The target is a glutathione S-transferase from Pseudomonas, a member of an enzyme family known for attaching glutathione to reactive compounds. The site of interest takes in the last helix and tail of the target chain, the neighboring strand, and parts of nearby helices and loops.

Target sequence: MKLFVSSTSPFARIVRILLQEKHIAHEQLMVDPWACPPALIEANPACKVPTLVTGDLSISNSLFIAQYLESAYPDRALPPVTAAELAQTALAFELIEAFASIIIGRRSRDDFDVSPVGLRRRETLIEGLQRLNSTAPVFDNDSTLRMVHIVVVVLVDALRFRFGDAEWVPDIARLDALARRLNQRPAFLTTRPLL

The binder is an 83-residue miniprotein with a long N-terminal loop and two helices.

Starting sequence: GDDFDDDGGGGQRRPTKNETPAEKIERFFENFAQLLKEILEHYAEKFADPDLDPADVAAEFKEALELFFEEFAKQLKFLLENL

A model of the two together, with the target as the first chain:
């Protein structure tokens, strides 16, 4: 099993955490997806990470990879989610998409963050982060890891790595506390964005 | 512990526009050194906790260090190939 990743992709980090928490053996292939290297485009014509290669299958998109891992390794499945948890998880994914849109947009313009599209994505982040923080997922010593925990922590760490001191980032003390707690786990700690 | 919880990710040096290869390498090593420091301090606190079994803490610490150095080698190789 092979996983194409980049060093800082939040979507790739979701799959890296899932594979490590589920104890699934894999080879990690680090690429620059913008270079569209031959090995990546052969596996995924969209040239995106994460891309999972297992046997003769290539599975792209972190959500579909997560679904594959649940069905292929049912003895290692995460607990069932409530509709409320699914809604929180979906919102956190939308915020990762808004974050990624800004980072991708910077490749086309130096001032993308303050462009009309960049500011619209920023407004999405502000509103969504405040809503997530108001009903922040809880993880204590009795908690079992769920997809909502992974996606929220990945979002927070990506946000703090790229925007940490920006004035527009709202006060998200509950989400920051969740990230600090879960980043003590080996799978989270060792997958934090560094480049 | 708690002193480093407030500094989650905040001790990392962020990329800037127009970084030279030397600046990218320096930032990479600073960020990995900061993460290693966080790992060492976290496990020092866990070893000091009388409610935790030292053998279990040692096994978790070994796993964390193995993952950390595997990740360091992969990212360093990638950085050097893409300066």
């Amino acid at each position: 099993m092979k996983l194409f990743v980049s060093s800082t992709s939040p979507f790739a980090r979701i799959v890296r955490i899932l594979l490590q928490e589920k104890h699934i053996a894999h080879e990690q292939l680090m690429v620059d997806p913008w270079a569209c290297p031959p090995a990546l485009i052969e596996a995924n014509p969209a040239c995106k990470v994460p891309t999972l290669v297992t046997g003769d299958l290539s599975i792209s998109n972190s959500l579909f990879i997560a679904q594959y891992l649940e069905s292929a390794y049912p003895d290692r499945a995460l607990p069932p989610v409530t509709a409320a948890e699914l809604a929180q998880t979906a919102l956190a994914f939308e915020l990762i998409e808004a974050f990624a849109s800004i980072i991708i947009g910077r490749r086309s313009r130096d001032d993308f963050d303050v462009s009309p599209v960049g500011l619209r994505r920023r407004e999405t982040l502000i509103e969504g982060l405040q809503r997530l923080n108001s009903t922040a997922p809880v993880f204590d010593n009795d908690s079992t890891l769920r997809m909502v925990h992974i996606v929220v922590v990945v979002l927070v760490d990506a946000l703090r790595f790229r925007f940490g001191d920006a004035e527009w980032v709202p006060d998200i003390a509950r989400l920051d506390a969740l990230a600090r707690r879960l980043n003590q786990r080996p799978a989270f700690l060792t997958t934090r964005p560094l480049l | 512990g708690d002193d480093f919880d407030d500094d989650g990710g905040g001790g990392q040096r962020r990329p800037t526009k127009n970084e030279t290869p030397a600046e990218k390498i320096e930032r990479f090593f600073e960020n990995f050194a900061q993460l290693l420091k966080e790992i060492l301090e976290h496990y020092a606190e866990k070893f000091a906790d009388p409610d935790l079994d030292p053998a279990d803490v040692a096994a978790e610490f070994k796993e964390a260090l193995e993952l950390f150095f595997e990740e360091f080698a992969k990212q360093l190789k990638f950085l050097l190939e893409n300066l």

Every structure and binding outcome described here is a computational prediction, with no measurement behind it. Each mutant makes one replacement in the best design so far and is compared with that design.

## Mutant 1: Q75R

Q75, in the binder's second helix, rests against target M30 and L195. Replacing it with arginine is predicted to stabilize the complex, and Q75R is carried forward.

R75 hydrogen-bonds to target S7 and lies against S7, M30 and L194. The binder also shifts, so that its N31 hydrogen-bonds to the backbone of target L195 instead of L194. Arginine may suit this spot because its long stem can cover nonpolar surface while its charged tip reaches polar partners.

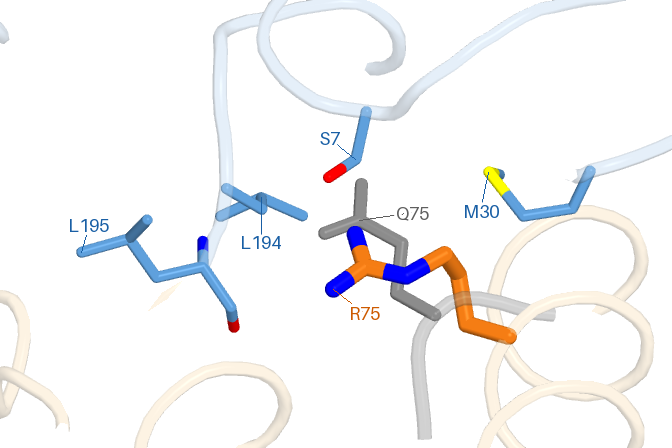
Q75R beside target S7, M30, L194 and L195, with the old side chain in gray, the new one in orange and target residues in blue. Only one of the repeated predictions is pictured each time, with dashes for its possible hydrogen bonds; only those that persist from model to model count as bonds in the text.

## Mutant 2: H42V

In the first helix, binder H42 touches target Q184. With valine in its place, predicted binding is improved, and the replacement is kept.

V42 holds on to target Q184 and also meets L189. Among other gains, binder K46 hydrogen-bonds to the backbone of target Q184, and binder L35 contacts target L194. A compact nonpolar side chain probably fits beside a leucine better than the larger, more polar histidine ring does.

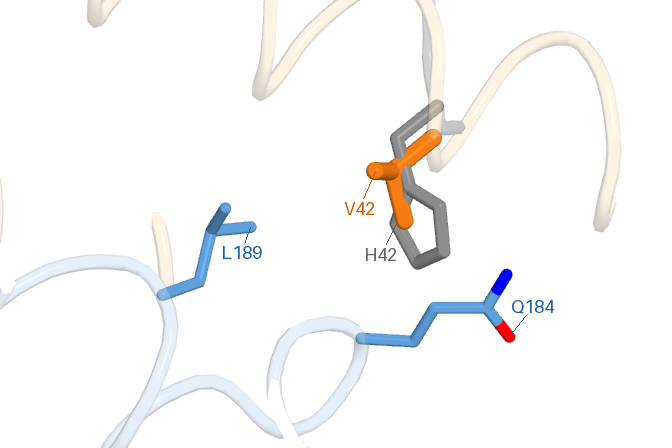
H42V with target Q184 and L189.

## Mutant 3: E71I

Binder E71, in the second helix, forms a salt bridge with target R16 and a hydrogen bond with target Q28. Isoleucine here is predicted to destabilize the complex severely, so E71 stays.

I71 touches target T190, but a hydrocarbon side chain can make neither polar interaction. The new packing is apparently poor compensation for taking a partner away from both R16 and Q28.

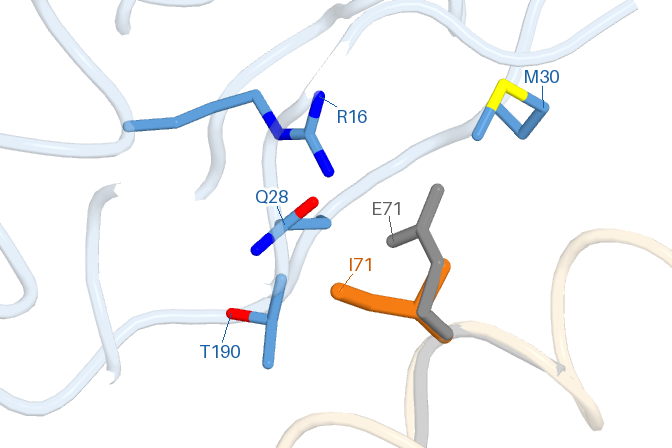
E71I among target R16, Q28, M30 and T190.

## Mutant 4: R75F

In the best design so far, binder R75 lies against target S7, M30 and L194 and hydrogen-bonds to the L194 backbone. When it becomes phenylalanine, predicted binding is reduced, and the replacement is dropped.

The ring still touches target S7 and M30 but loses L194. The binder moves, and its Q12 and N31 lose their hydrogen bonds to the backbone of the target's tail. This suggests that bulk alone is insufficient here, and that arginine's polar tip helps seat the binder against the tail.

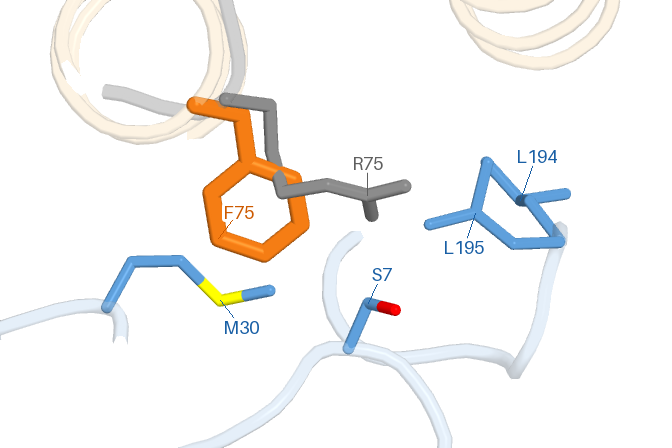
R75F with target S7, M30, L194 and L195.

## Mutant 5: R75K

The same arginine, with its contacts to target S7, M30 and L194, now becomes lysine. Predicted binding is essentially unchanged, and R75 remains.

K75 touches all three residues, though it lacks the backbone hydrogen bond and sits near the like charge of target R16. That particular hydrogen bond therefore seems dispensable. What lysine shares with arginine, a long flexible chain ending in a positive charge, is more likely the useful feature.

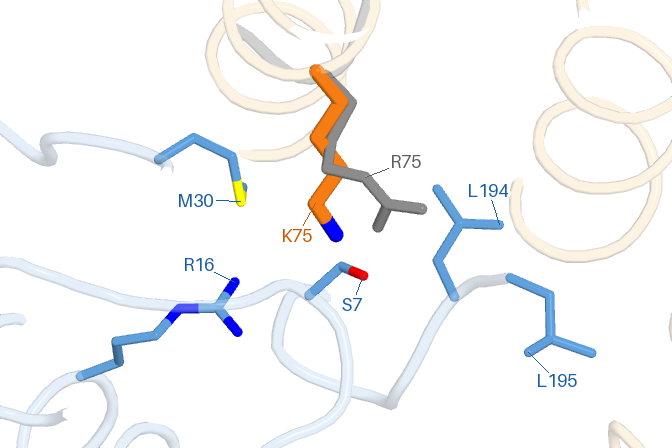
R75K near target S7, R16, M30, L194 and L195.

## Mutant 6: D53N

Binder D53 sits in the loop between the helices and has no lasting contact with the target. Exchanging it for its neutral counterpart, asparagine, leaves predicted binding about the same, so D53 is retained.

N53 makes no lasting contact either, although the binder's modelled position shifts. A charge this far from the interface appears to matter little.

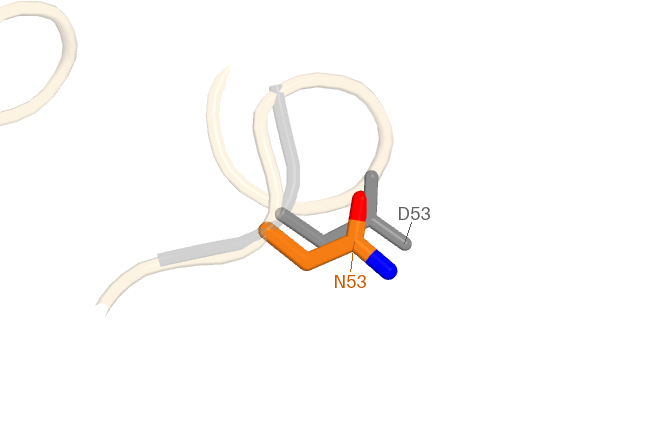
D53N, with no target residue near enough to be drawn.

## Mutant 7: E71D

Aspartate shortens binder E71, the partner of target R16 and Q28, by one methylene group. The replacement is predicted to stabilize the complex and becomes part of the best design so far.

D71 keeps both the salt bridge and the hydrogen bond. On the first helix, binder F28 gains contact with target L194 and binder L35 with target R192, while binder P15 and F32 lose contacts with the tail. The shorter acid may let the helices settle more favorably, and it has less flexibility to give up on binding. Set beside E71I, this points to the carboxylate as the feature to preserve.

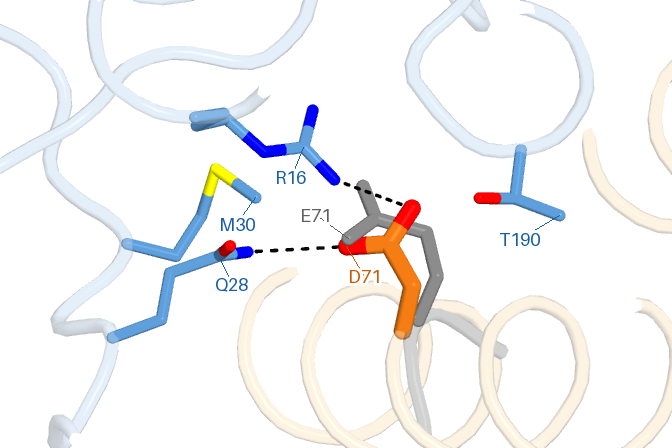
E71D with target R16, Q28, M30 and T190.

## Mutant 8: F78D

Near the end of the second helix, binder F78 lies across target M30, V31 and D32. Predicted binding is greatly reduced when aspartate replaces it, and F78 stays.

D78 finds no stable contact with the target. The likely cost is the loss of a broad aromatic surface, perhaps made worse by placing a negative charge near target D32.

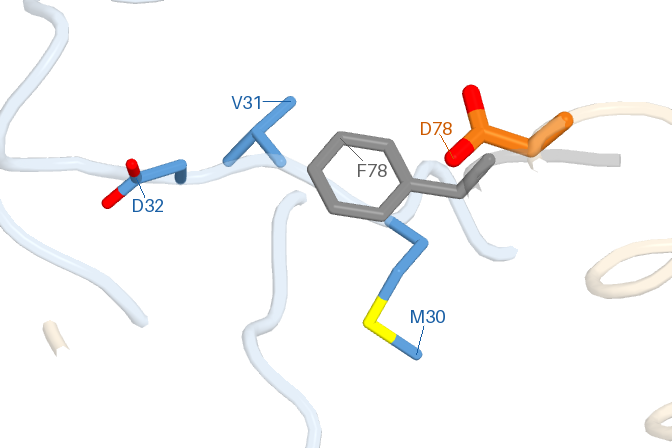
F78D beside target M30, V31 and D32.

## Mutant 9: D2I

D2, at the start of the binder's long loop, only grazes target L195. Isoleucine is predicted neither to stabilize nor to destabilize the complex appreciably, and it is not adopted.

I2 has no persistent target contact. A backbone hydrogen bond between binder G8 and target G164 disappears at no evident cost. This end of the loop is probably too loosely held for an added nonpolar group to help.

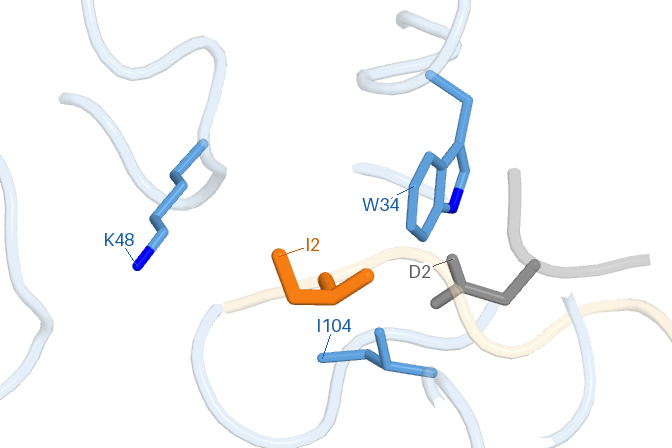
D2I, with the old binder overlaid on the new pose and target W34, K48 and I104 drawn.

## Mutant 10: D71S

Binder D71, paired with target R16 and Q28, becomes serine. This is predicted to destabilize the complex, so the aspartate is kept.

S71 scarcely reaches target R16, and both the salt bridge and the hydrogen bond to Q28 are gone. Being small and polar is evidently not enough. Aspartate and glutamate both supply a carboxylate, which serine and isoleucine lack.

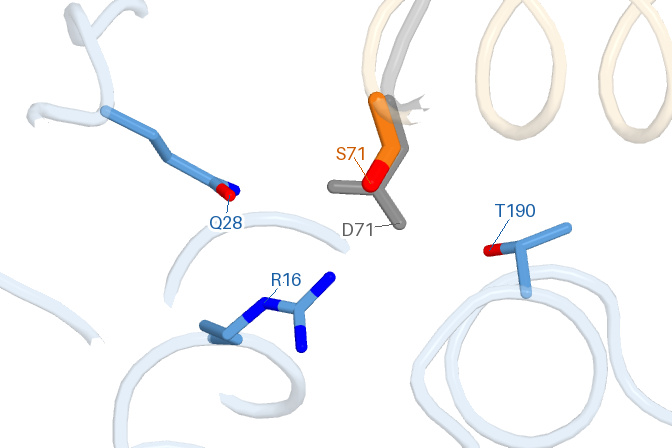
D71S with target R16, Q28 and T190.

## Mutant 11: D7I

In the long loop, binder D7 makes only glancing contact with target R162, D165 and A166. With isoleucine there, predicted binding is about the same, and D7 remains.

I7 settles against target A166, and binder P15 and K46 gain packing contacts, while binder G8 and R75 lose hydrogen bonds to the target backbone. These changes may offset one another, or each may simply be worth little.

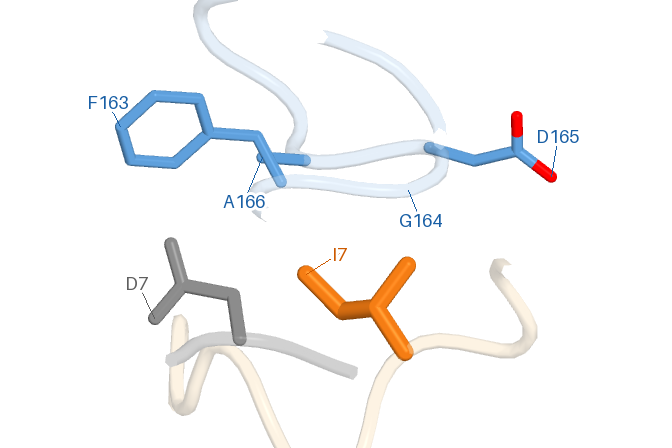
D7I near target F163, G164, D165 and A166, with the old binder overlaid on the new pose.

## Mutant 12: D7W

Tryptophan now replaces the same lightly engaged binder D7, near target R162, D165 and A166. Predicted binding is effectively unchanged, and the mutant is set aside.

Despite its size, W7 only brushes target F161. A large ring helps most when it is held against a matching surface, and this glycine-rich stretch probably cannot hold it still.

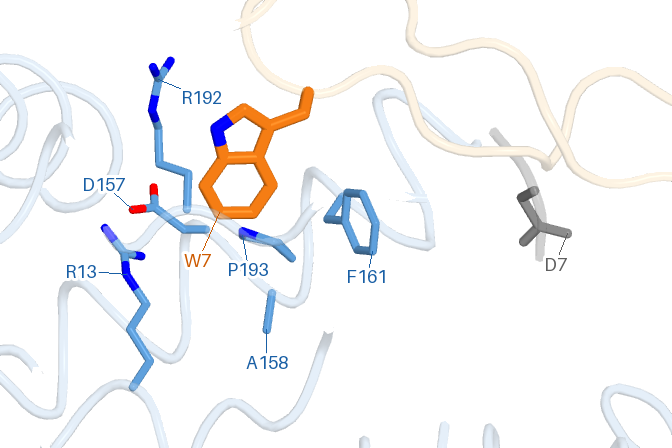
D7W, with the old binder overlaid on the new pose, near target R13, D157, A158, F161, R192 and P193.

## Mutant 13: R27W

Binder R27, in the first helix, has only marginal contact with target L195 in the best design so far. Tryptophan at this position is predicted to destabilize the complex strongly, and R27 is retained.

W27 makes no lasting target contact. The binder shifts, and its loop loses contacts, including those of Q12 with target P193 and L194. The old residue's slight contact does not explain so large an effect. Arginine might contribute through longer-range attraction, or tryptophan might disturb the loop's position, but one replacement cannot separate these possibilities.

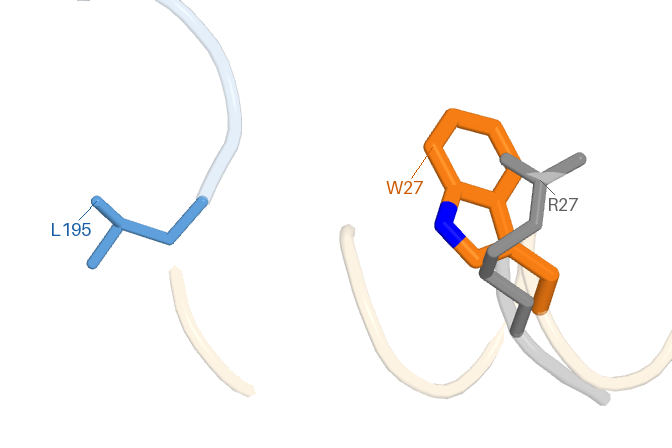
R27W with target L195.

## Mutant 14: R14S

R14, in the binder's long loop, hydrogen-bonds to the backbone of target F161 and leans on target L195. Shortening it to serine makes no real difference to predicted binding, so R14 stays.

S14 barely reaches target L195, but binder G9 now forms a backbone hydrogen bond with target F161. The loop seems able to substitute one attachment for another.

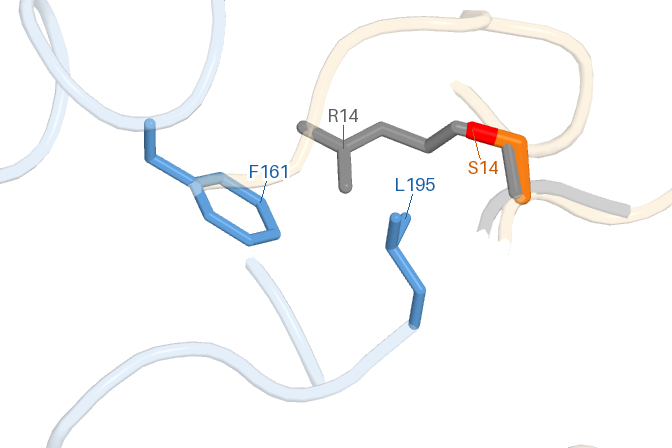
R14S beside target F161 and L195.

## Mutant 15: F32N

Binder F32, in the first helix, by now only skims target L194. Predicted binding is improved with asparagine in its place, and F32N is carried forward.

N32 touches target L194 just as lightly. Binder P15 regains contact with target L195, while binder G8, F28 and L35 each lose an interaction. These contacts do not account for the improvement, which may arise indirectly from how the binder's helices and loop sit together.

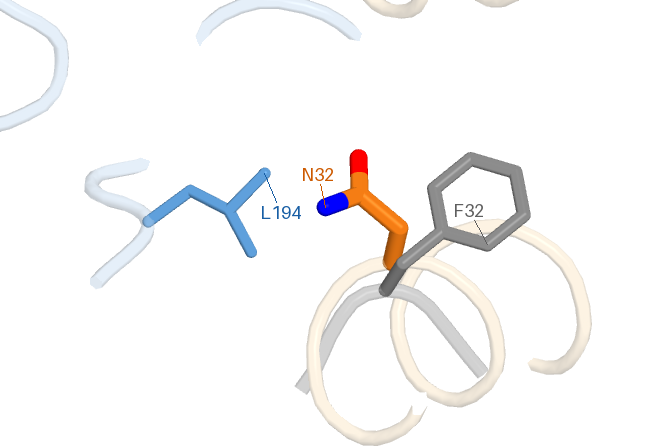
F32N with target L194.

## Mutant 16: R75L

Binder R75 now rests on target L194, close to the positive charge of target R16. Replacing it with leucine sharply reduces predicted binding, and arginine is kept.

L75 has no stable target contact, and the binder changes position. Its N-terminus meets target P50, N61 and E97, while its D7 loses the contacts it has by this stage with target R106 and F163. Any relief of repulsion from R16 is apparently outweighed. As with phenylalanine, a nonpolar side chain seems a poor substitute for a long, basic one.

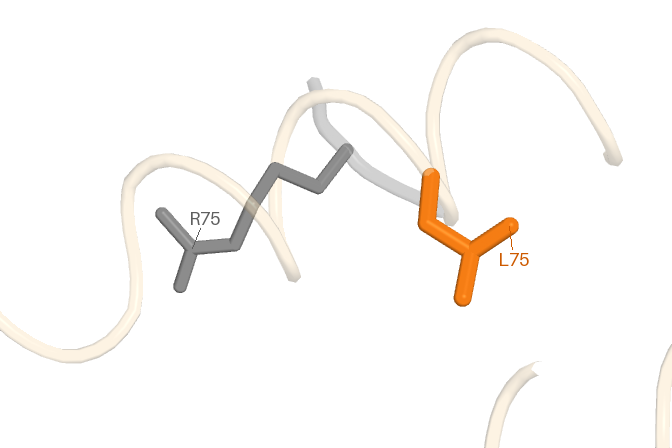
R75L, with the old binder overlaid on the new pose and no target residue near enough to be drawn.

## Mutant 17: E38L

Binder E38, in the first helix, forms a salt bridge with target R192. Leucine leaves predicted binding about where it was, and E38 remains.

L38 gives up the salt bridge and lies against target L189, so nonpolar packing may repay the loss. The salt bridge from binder D7 to target R106 disappears too. Compared with the one at binder position 71, these charge pairs appear much easier to do without.

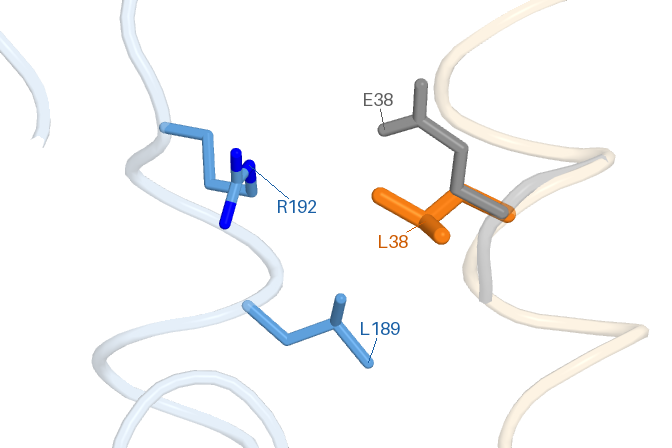
E38L with target L189 and R192.

## The best design and what the target favors

The best design overall is mutant 15, which combines Q75R, H42V, E71D and F32N. Its predicted binding is greatly improved over the start, and its interface is modelled with confidence.

Final sequence: GDDFDDDGGGGQRRPTKNETPAEKIERFFENNAQLLKEILEVYAEKFADPDLDPADVAAEFKEALELFFEDFAKRLKFLLENL

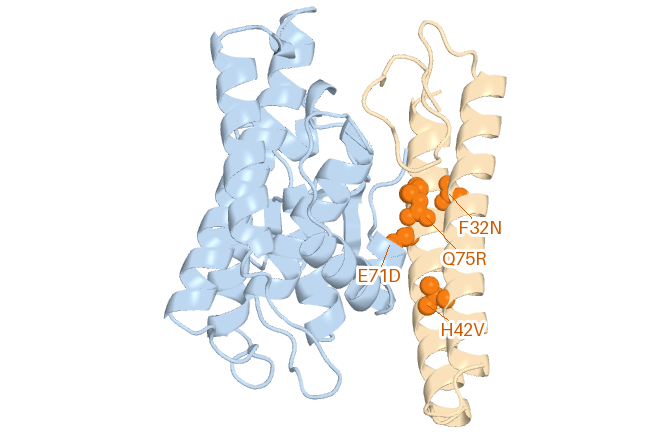
The whole final complex, with the target in pale blue, the binder in pale orange and the side chains that differ from the start as orange spheres.

The predictions favor a binder anchored by positions 71, 75 and 78 of its second helix. Position 71 calls for an acid facing target R16 and Q28, preferably aspartate. Position 75 does best with arginine or lysine beside the target's tail, and position 78 is well served by phenylalanine across target M30, V31 and D32. Binder L67 also packs against target Q20, P186 and T190, though no mutant tests it.

On the binder's first helix, the predictions prefer valine to histidine at 42, next to target Q184 and L189. For less clear reasons, they prefer asparagine to phenylalanine at 32 and arginine to tryptophan at 27. Position 38 accepts glutamate or leucine, and the replacements tried at loop positions 2, 7, 14 and 53 make little difference. To preserve predicted binding, avoid removing the acid at 71, putting a nonpolar residue at 75, exchanging the ring at 78 for an acid, or placing tryptophan at 27.